Designing a minibinder against an HxlR family transcriptional regulator

A tryptophan stands out among the mostly helical, largely nonpolar residues of this site on an HxlR family transcriptional regulator from Bacillales. The starting binder was a three-helix protein of 71 residues.

Target sequence, possibly one domain of the protein: MSKLNTGINIFMSVVGGKWKCLILYFLNLQPRRTKDFYTLMPTITQKVLTEQLKQLEEAGLVKREVYKEIPPKVEYSLTKLGLTFVPVLNTMCDWGNSYAVTQDIETNDNYCCHDKTT

Starting binder: SSLAEMLKGEPLDEEVLALFEEMLSFVEEARRILKAPGEGSPETRRFIEKFERLIEQLREAIAYIRAELAS

Folding the sequences together gives this model.
């Protein structure tokens, strides 16, 4: 069984598809630095992650901010447009969590939050 | 509020459209998998209903985006 199984990861493994939906989901939980994504999605390569974040930024779904500190901090977060995907992503995650129970798959819910249910 | 209402006033382009279409494709495939013969638990049927509602919302959002891009 996979060691990093959130509901959204389980959903995407069943139906196919990967990085943009996962990135958007994790950014809805909190702003993230590039290094955080390697823990959340351990099979992603640096090249692919950089390409996905750039495409999401160019589409206006994700914003990249540089904070002046030492060393400089770069954070990614969702834009208002990016938030339009959240209801879809939450439903995918809920299904994946339910599916995991039926398949006796361990989940790591450290970053899985469903407090936005309106 | 519906997905289409959340999109009003937002900057839209072909890449946003493509991602919504990709999400629709994922959800339609999930629904197809859940409707496969021999998978009729009450919990599964509840998720089929959720995915059907979501498909409707995604189609409405896609229609809205396409109309905005055409204008």
């Amino acid at each position: 069984m996979s060691k990093l199984n959130t509901g959204i990861n389980i959903f995407m493994s069943v139906v196919g598809g990967k990085w943009k939906c996962l990135i958007l989901y994790f950014l809805n939980l909190q702003p993230r630095r590039t290094k955080d994504f390697y823990t959340l999605m351990p099979t992603i390569t640096q090249k692919v992650l950089t390409e996905q974040l750039k495409q999401l930024e160019e589409a206006g779904l994700v914003k990249r901010e540089v904070y002046k500190e030492i060393p400089p901090k770069v954070e990614y977060s969702l834009t208002k447009l990016g938030l339009t995907f959240v209801p879809v992503l939450n439903t995918m995650c809920d299904w994946g969590n339910s599916y995991a129970v039926t398949q006796d798959i361990e989940t790591n819910d450290n970053y899985c939050c469903h407090d936005k249910t309106t | 509020s519906s997905l289409a209402e959340m999109l009003k006033g937002e900057p839209l382009d072909e890449e946003v459209l493509a991602l919504f279409e990709e999400m629709l494709s994922f959800v339609e495939e999930a629904r197809r998998i859940l409707k496969a013969p021999g998978e009729g638990s009450p919990e599964t049927r509840r998720f089929i209903e959720k995915f059907e509602r979501l498909i409707e919302q995604l189609r409405e959002a896609i229609a809205y985006i396409r109309a905005e891009l055409a204008s």

All structures and outcomes here were computed, and none was measured. Each trial made a change to the running best and was compared with it.

Trial 1. V27Y changed a valine in binder helix 2 that only grazed the target's V88 and M92. The calculation strongly disfavored it, and no reliable binding pose emerged. A tyrosine ring probably needs more room than this position offers.

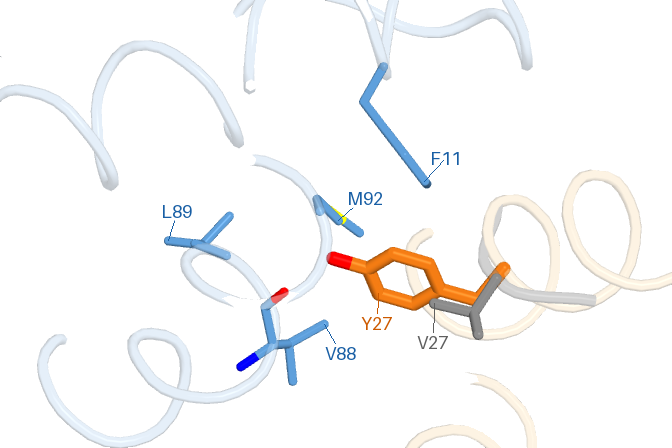
V27Y is overlaid on the earlier pose near target F11, V88, L89 and M92, with the old side chain gray, the new one orange and target residues blue. Throughout, dashed lines are the polar contacts of just the one model drawn; the text counts only contacts that most of the models share.

Trial 2. L3A shortened a helix 1 leucine that rested on the target's P87. The variant scored far below the running best and could not be placed with confidence. Alanine presumably lacks the reach to cover the proline's nonpolar ring.

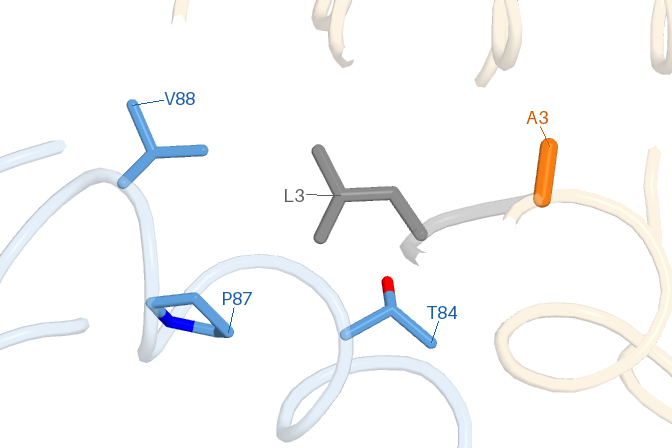
L3A is overlaid on the earlier pose near target T84, P87 and V88.

Trial 3. L12V altered a binder loop residue that brushed the target's L81. The calculation favored it, and it became the running best. Valine still only brushed L81, while the binder's F26 gained contact with target F11. The benefit may be indirect, perhaps from a shift in how the loop seats helix 2.

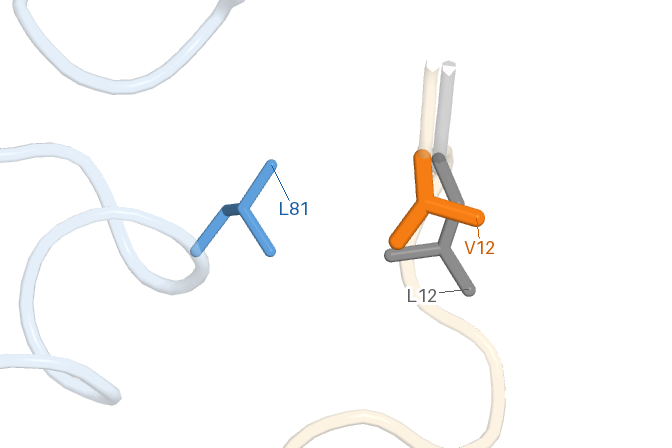
L12V is shown beside target L81.

Trial 4. F20Y added a hydroxyl to a helix 2 ring that lay against the target's F85. The result was expected to be a much weaker binder, and its pose was uncertain. This nonpolar patch may have no place for a polar group.

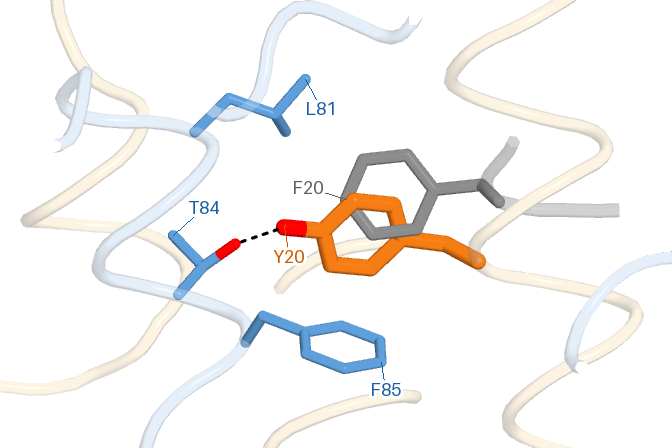
F20Y is shown with target L81, T84 and F85.

Trial 5. L54W enlarged a helix 3 leucine that contacted the target's V88 and T91. It was heavily disfavored by the calculation, which found no dependable pose. The broad, rigid indole would probably crowd the target helix that leucine fitted against.

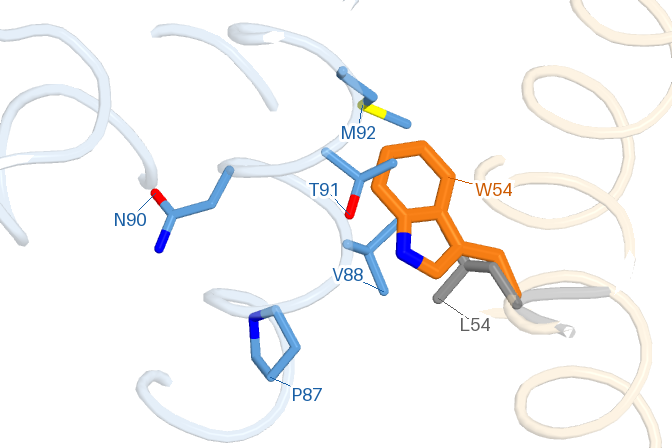
L54W is overlaid on the earlier pose near target P87, V88, N90, T91 and M92.

Trial 6. M23R replaced a helix 2 methionine nestled among the target's C21, F85, V88, L89 and M92. The design scored far below the running best, without a convincing pose. Arginine is also long and flexible, but burying its charge in such an oily pocket is likely to be costly.

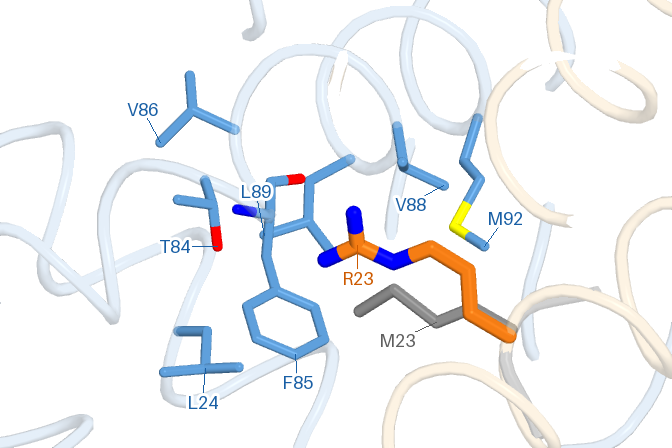
M23R is overlaid on the earlier pose near target L24, F85, V88, L89 and M92.

Trial 7. L7H put histidine in place of a helix 1 leucine touching the target's T84. A much weaker binder was predicted, with no settled position on the target. The flat, polar ring may be a poor substitute for leucine's nonpolar packing.

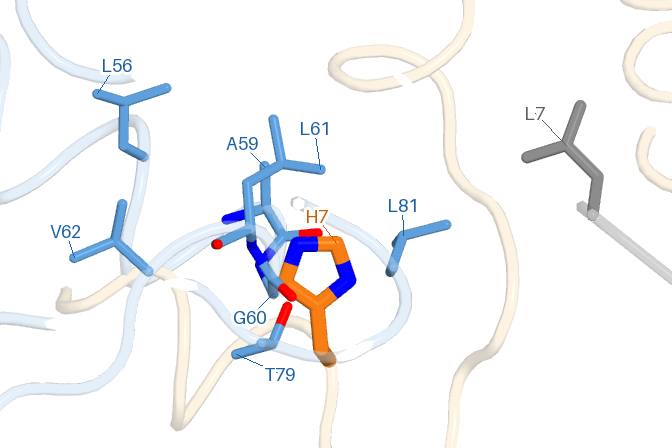
L7H is overlaid on the earlier pose near target A59, L61, T79 and L81.

Trial 8. D13S removed a charge from the binder's loop, where aspartate lightly touched the target's E58 and A59. It scored far above the running best and was carried forward with L12V. Serine grazed only A59, but binder V16 gained contact with target F85, F20 with T84, and A30 with V15, while binder F26 lost V15. Relieving repulsion from E58 plausibly let helix 2 settle more closely.

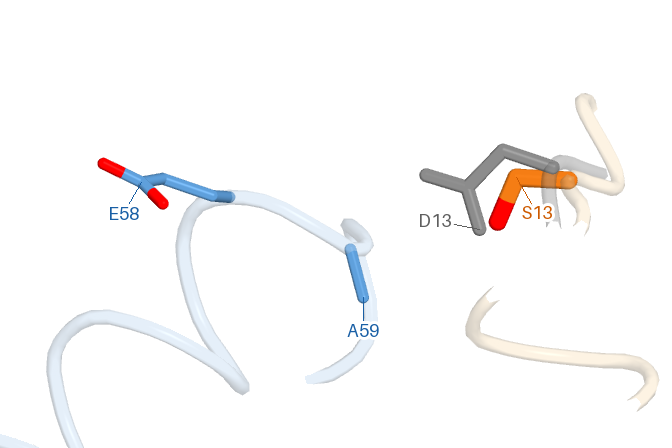
D13S is shown with target E58 and A59.

Trial 9. E29W exchanged a helix 2 glutamate lying against the target's V15 for tryptophan. The calculation strongly disfavored the exchange and left the pose in doubt. Although valine is a nonpolar partner, the large ring may not fit where a flexible glutamate did.

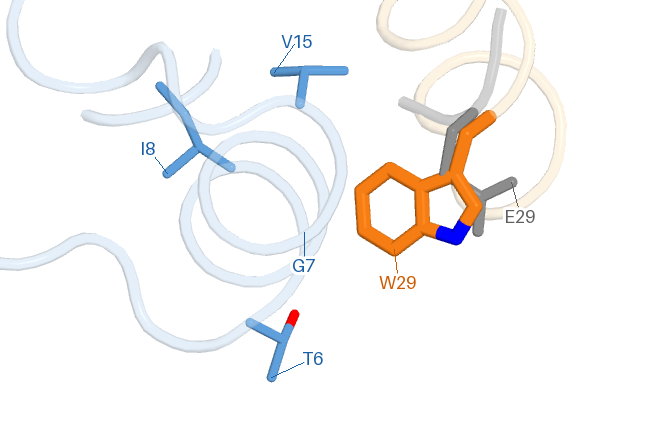
E29W is shown with target T6, G7, I8 and V15.

Trial 10. V16I added a carbon to a helix 2 valine that met the target's L61 and F85. The variant was expected to be a much weaker binder. Isoleucine kept both partners and also reached L81, so the contacts do not explain the drop. The space may simply be too tight.

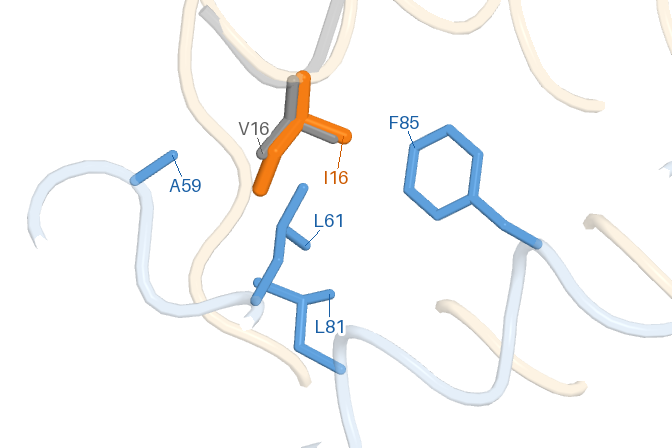
V16I is shown with target A59, L61, L81 and F85.

Trial 11. F20D placed an acid at the helix 2 position whose ring now covered the target's T84 and F85. It scored far below the running best, and no trustworthy pose was found. As with tyrosine, polarity is a likely problem, here compounded by losing the ring.

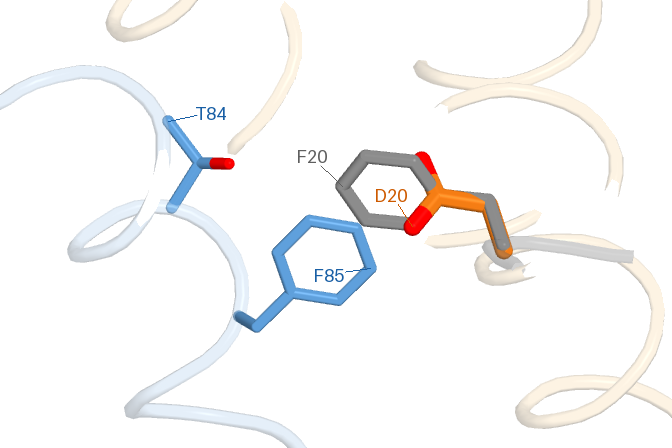
F20D is overlaid on the earlier pose near target T84 and F85.

Trial 12. A30L enlarged a helix 2 alanine that touched the target's F11, V15 and W95. The change was strongly disfavored by the calculation. Leucine kept only W95. Binder E43 gained a hydrogen bond to target S98, but F20 lost target T84, M23 lost L89, and F26 lost G16. Leucine's shape seems to have nudged helix 2 out of position.

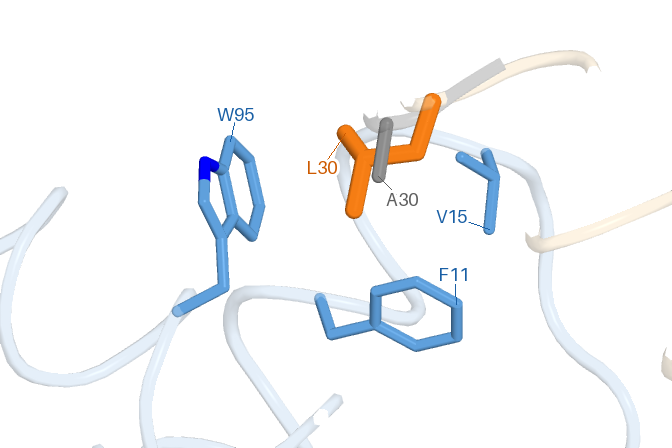
A30L is shown with target F11, V15 and W95.

Trial 13. L34G removed a helix 2 side chain that leaned on the target's W95. The design scored about level with the running best, which was retained. Glycine made no lasting contact, and binder F47 lost target S98. The leucine apparently contributed little, perhaps because other binder residues also covered W95.

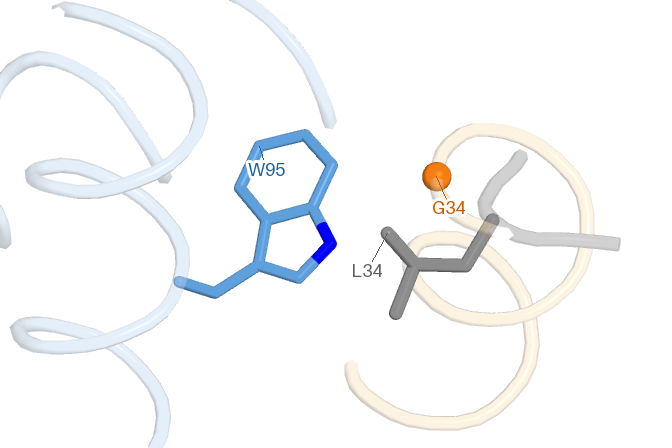
L34G is shown beside target W95.

Trial 14. F20K substituted lysine for the helix 2 phenylalanine on the target's T84 and F85. The prediction was a far weaker binder with no well-defined pose. A hydroxyl and both signs of charge had now fared badly here, suggesting that the position needs a wholly nonpolar side chain.

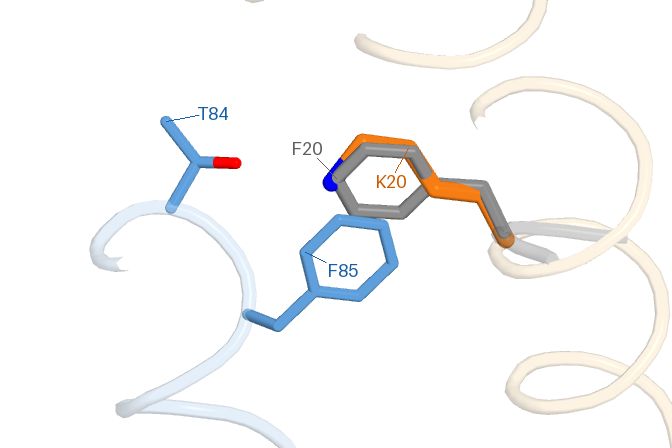
F20K is overlaid on the earlier pose near target T84 and F85.

Trial 15. F47N replaced a helix 3 ring spread across the target's D94, W95 and S98. The variant scored below the running best. Asparagine formed a hydrogen bond to S98 but gave up the packing, and target V15 traded contact with binder A30 for F26. The hydrogen bond probably could not make up for the lost aromatic contact with W95.

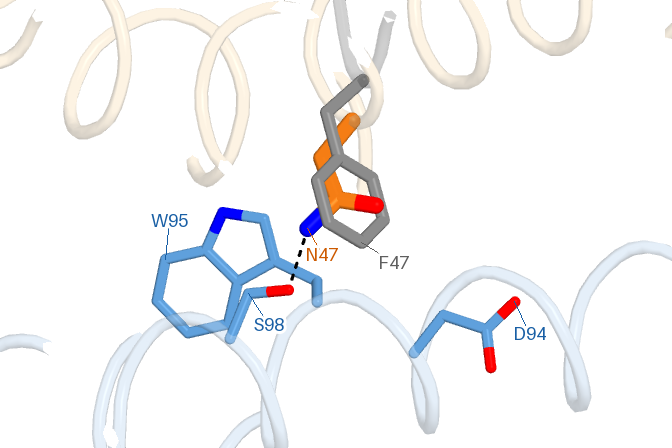
F47N is shown with target D94, W95 and S98.

Trial 16. A30I returned to the helix 2 alanine facing the target's F11, V15 and W95. It was expected to be a stronger binder and became the running best. Isoleucine kept those partners and added V14. Binder L3 gained target V88, and F26 gained M12 and V15 while losing G16. Binder E22 lost its salt bridge to target K18. Isoleucine and leucine are the same size, so branching nearer the backbone is the likely reason this one fitted.

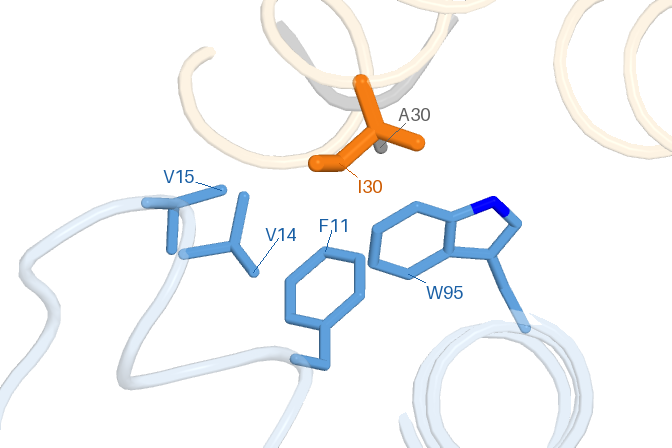
A30I is shown with target F11, V14, V15 and W95.

Trial 17. F26W widened a helix 2 ring that contacted the target's F11, M12, V15, G17 and M92. The calculation rated it about the same, and phenylalanine stayed. Tryptophan exchanged M92 for K18 and C21, binder L19 moved from target K20 to C21, and the salt bridge from binder E22 to K18 returned. There seems to be room for either ring, with gains and losses roughly cancelling.

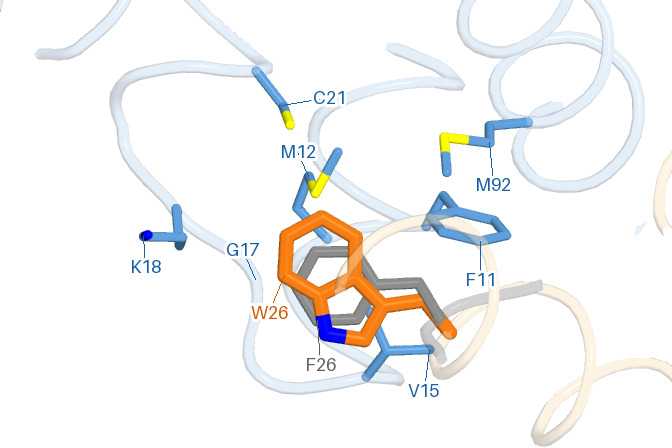
F26W is shown with target F11, M12, V15, G17, K18, C21 and M92.

Trial 18. M23R was tried again, now alongside L12V/D13S/A30I, with the methionine still surrounded by the target's C21, F85, V88, L89 and M92. It again scored far below the running best and lacked a credible pose. The gains elsewhere apparently could not offset a charge in this pocket.

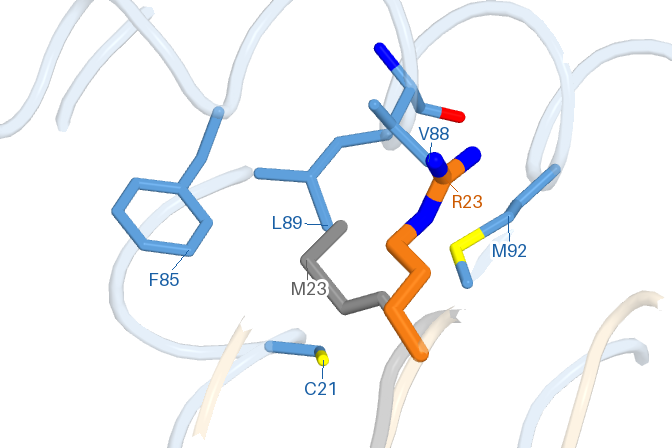
M23R is overlaid on the earlier pose near target C21, F85, V88, L89 and M92.

Trial 19. M6A trimmed a helix 1 methionine lying on the target's T84. The calculation disfavored it by a wide margin. Alanine still touched T84 and binder F26 gained target K18, but binder V16 lost F85 and F20 lost T84. Methionine's length may help brace the neighboring helix against the target.

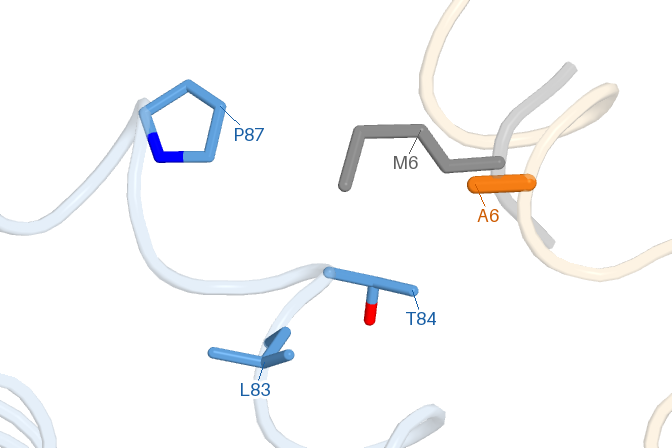
M6A is shown with target L83, T84 and P87.

The best design overall came from trial 16 and carried L12V/D13S/A30I. It scored far above the start, with a confidently predicted interface.

Final binder: SSLAEMLKGEPVSEEVLALFEEMLSFVEEIRRILKAPGEGSPETRRFIEKFERLIEQLREAIAYIRAELAS

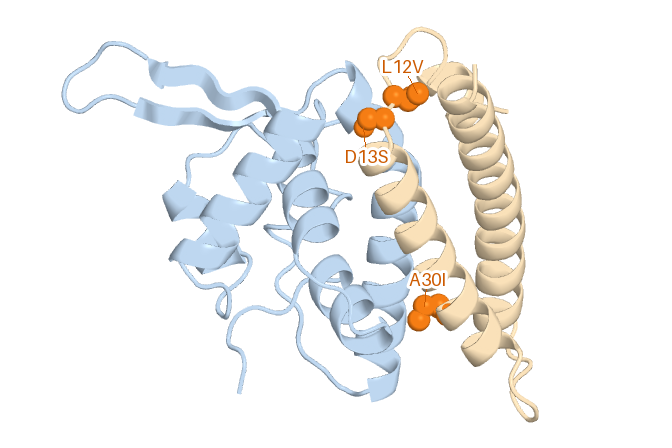
The final complex is shown with the target pale blue, the binder pale orange and the changed side chains as orange spheres.

For this target, the predictions favor a closely fitted nonpolar face centered on binder helix 2. They favor phenylalanine at binder position 20 over target T84 and F85, methionine at 23 in the pocket around V88 and L89, either large aromatic tested at 26, and isoleucine at 30 against F11, V14, V15 and W95. Helix 1 supports this face with the long nonpolar L3, M6 and L7 along target T84 and P87, while helix 3 supplies F47 on W95 and L54 on V88 and T91. In the loop, the predictions favor valine at 12 and a neutral serine at 13, near target E58.

They disfavor polar or charged replacements at binder positions 7, 20, 23 and 47, shortening 3 or 6 to alanine, leucine at 30, and the bulkier residues tried at 16, 27, 29 and 54. Across these trials, matching the shape of the target's surface appeared to matter more than adding bulk.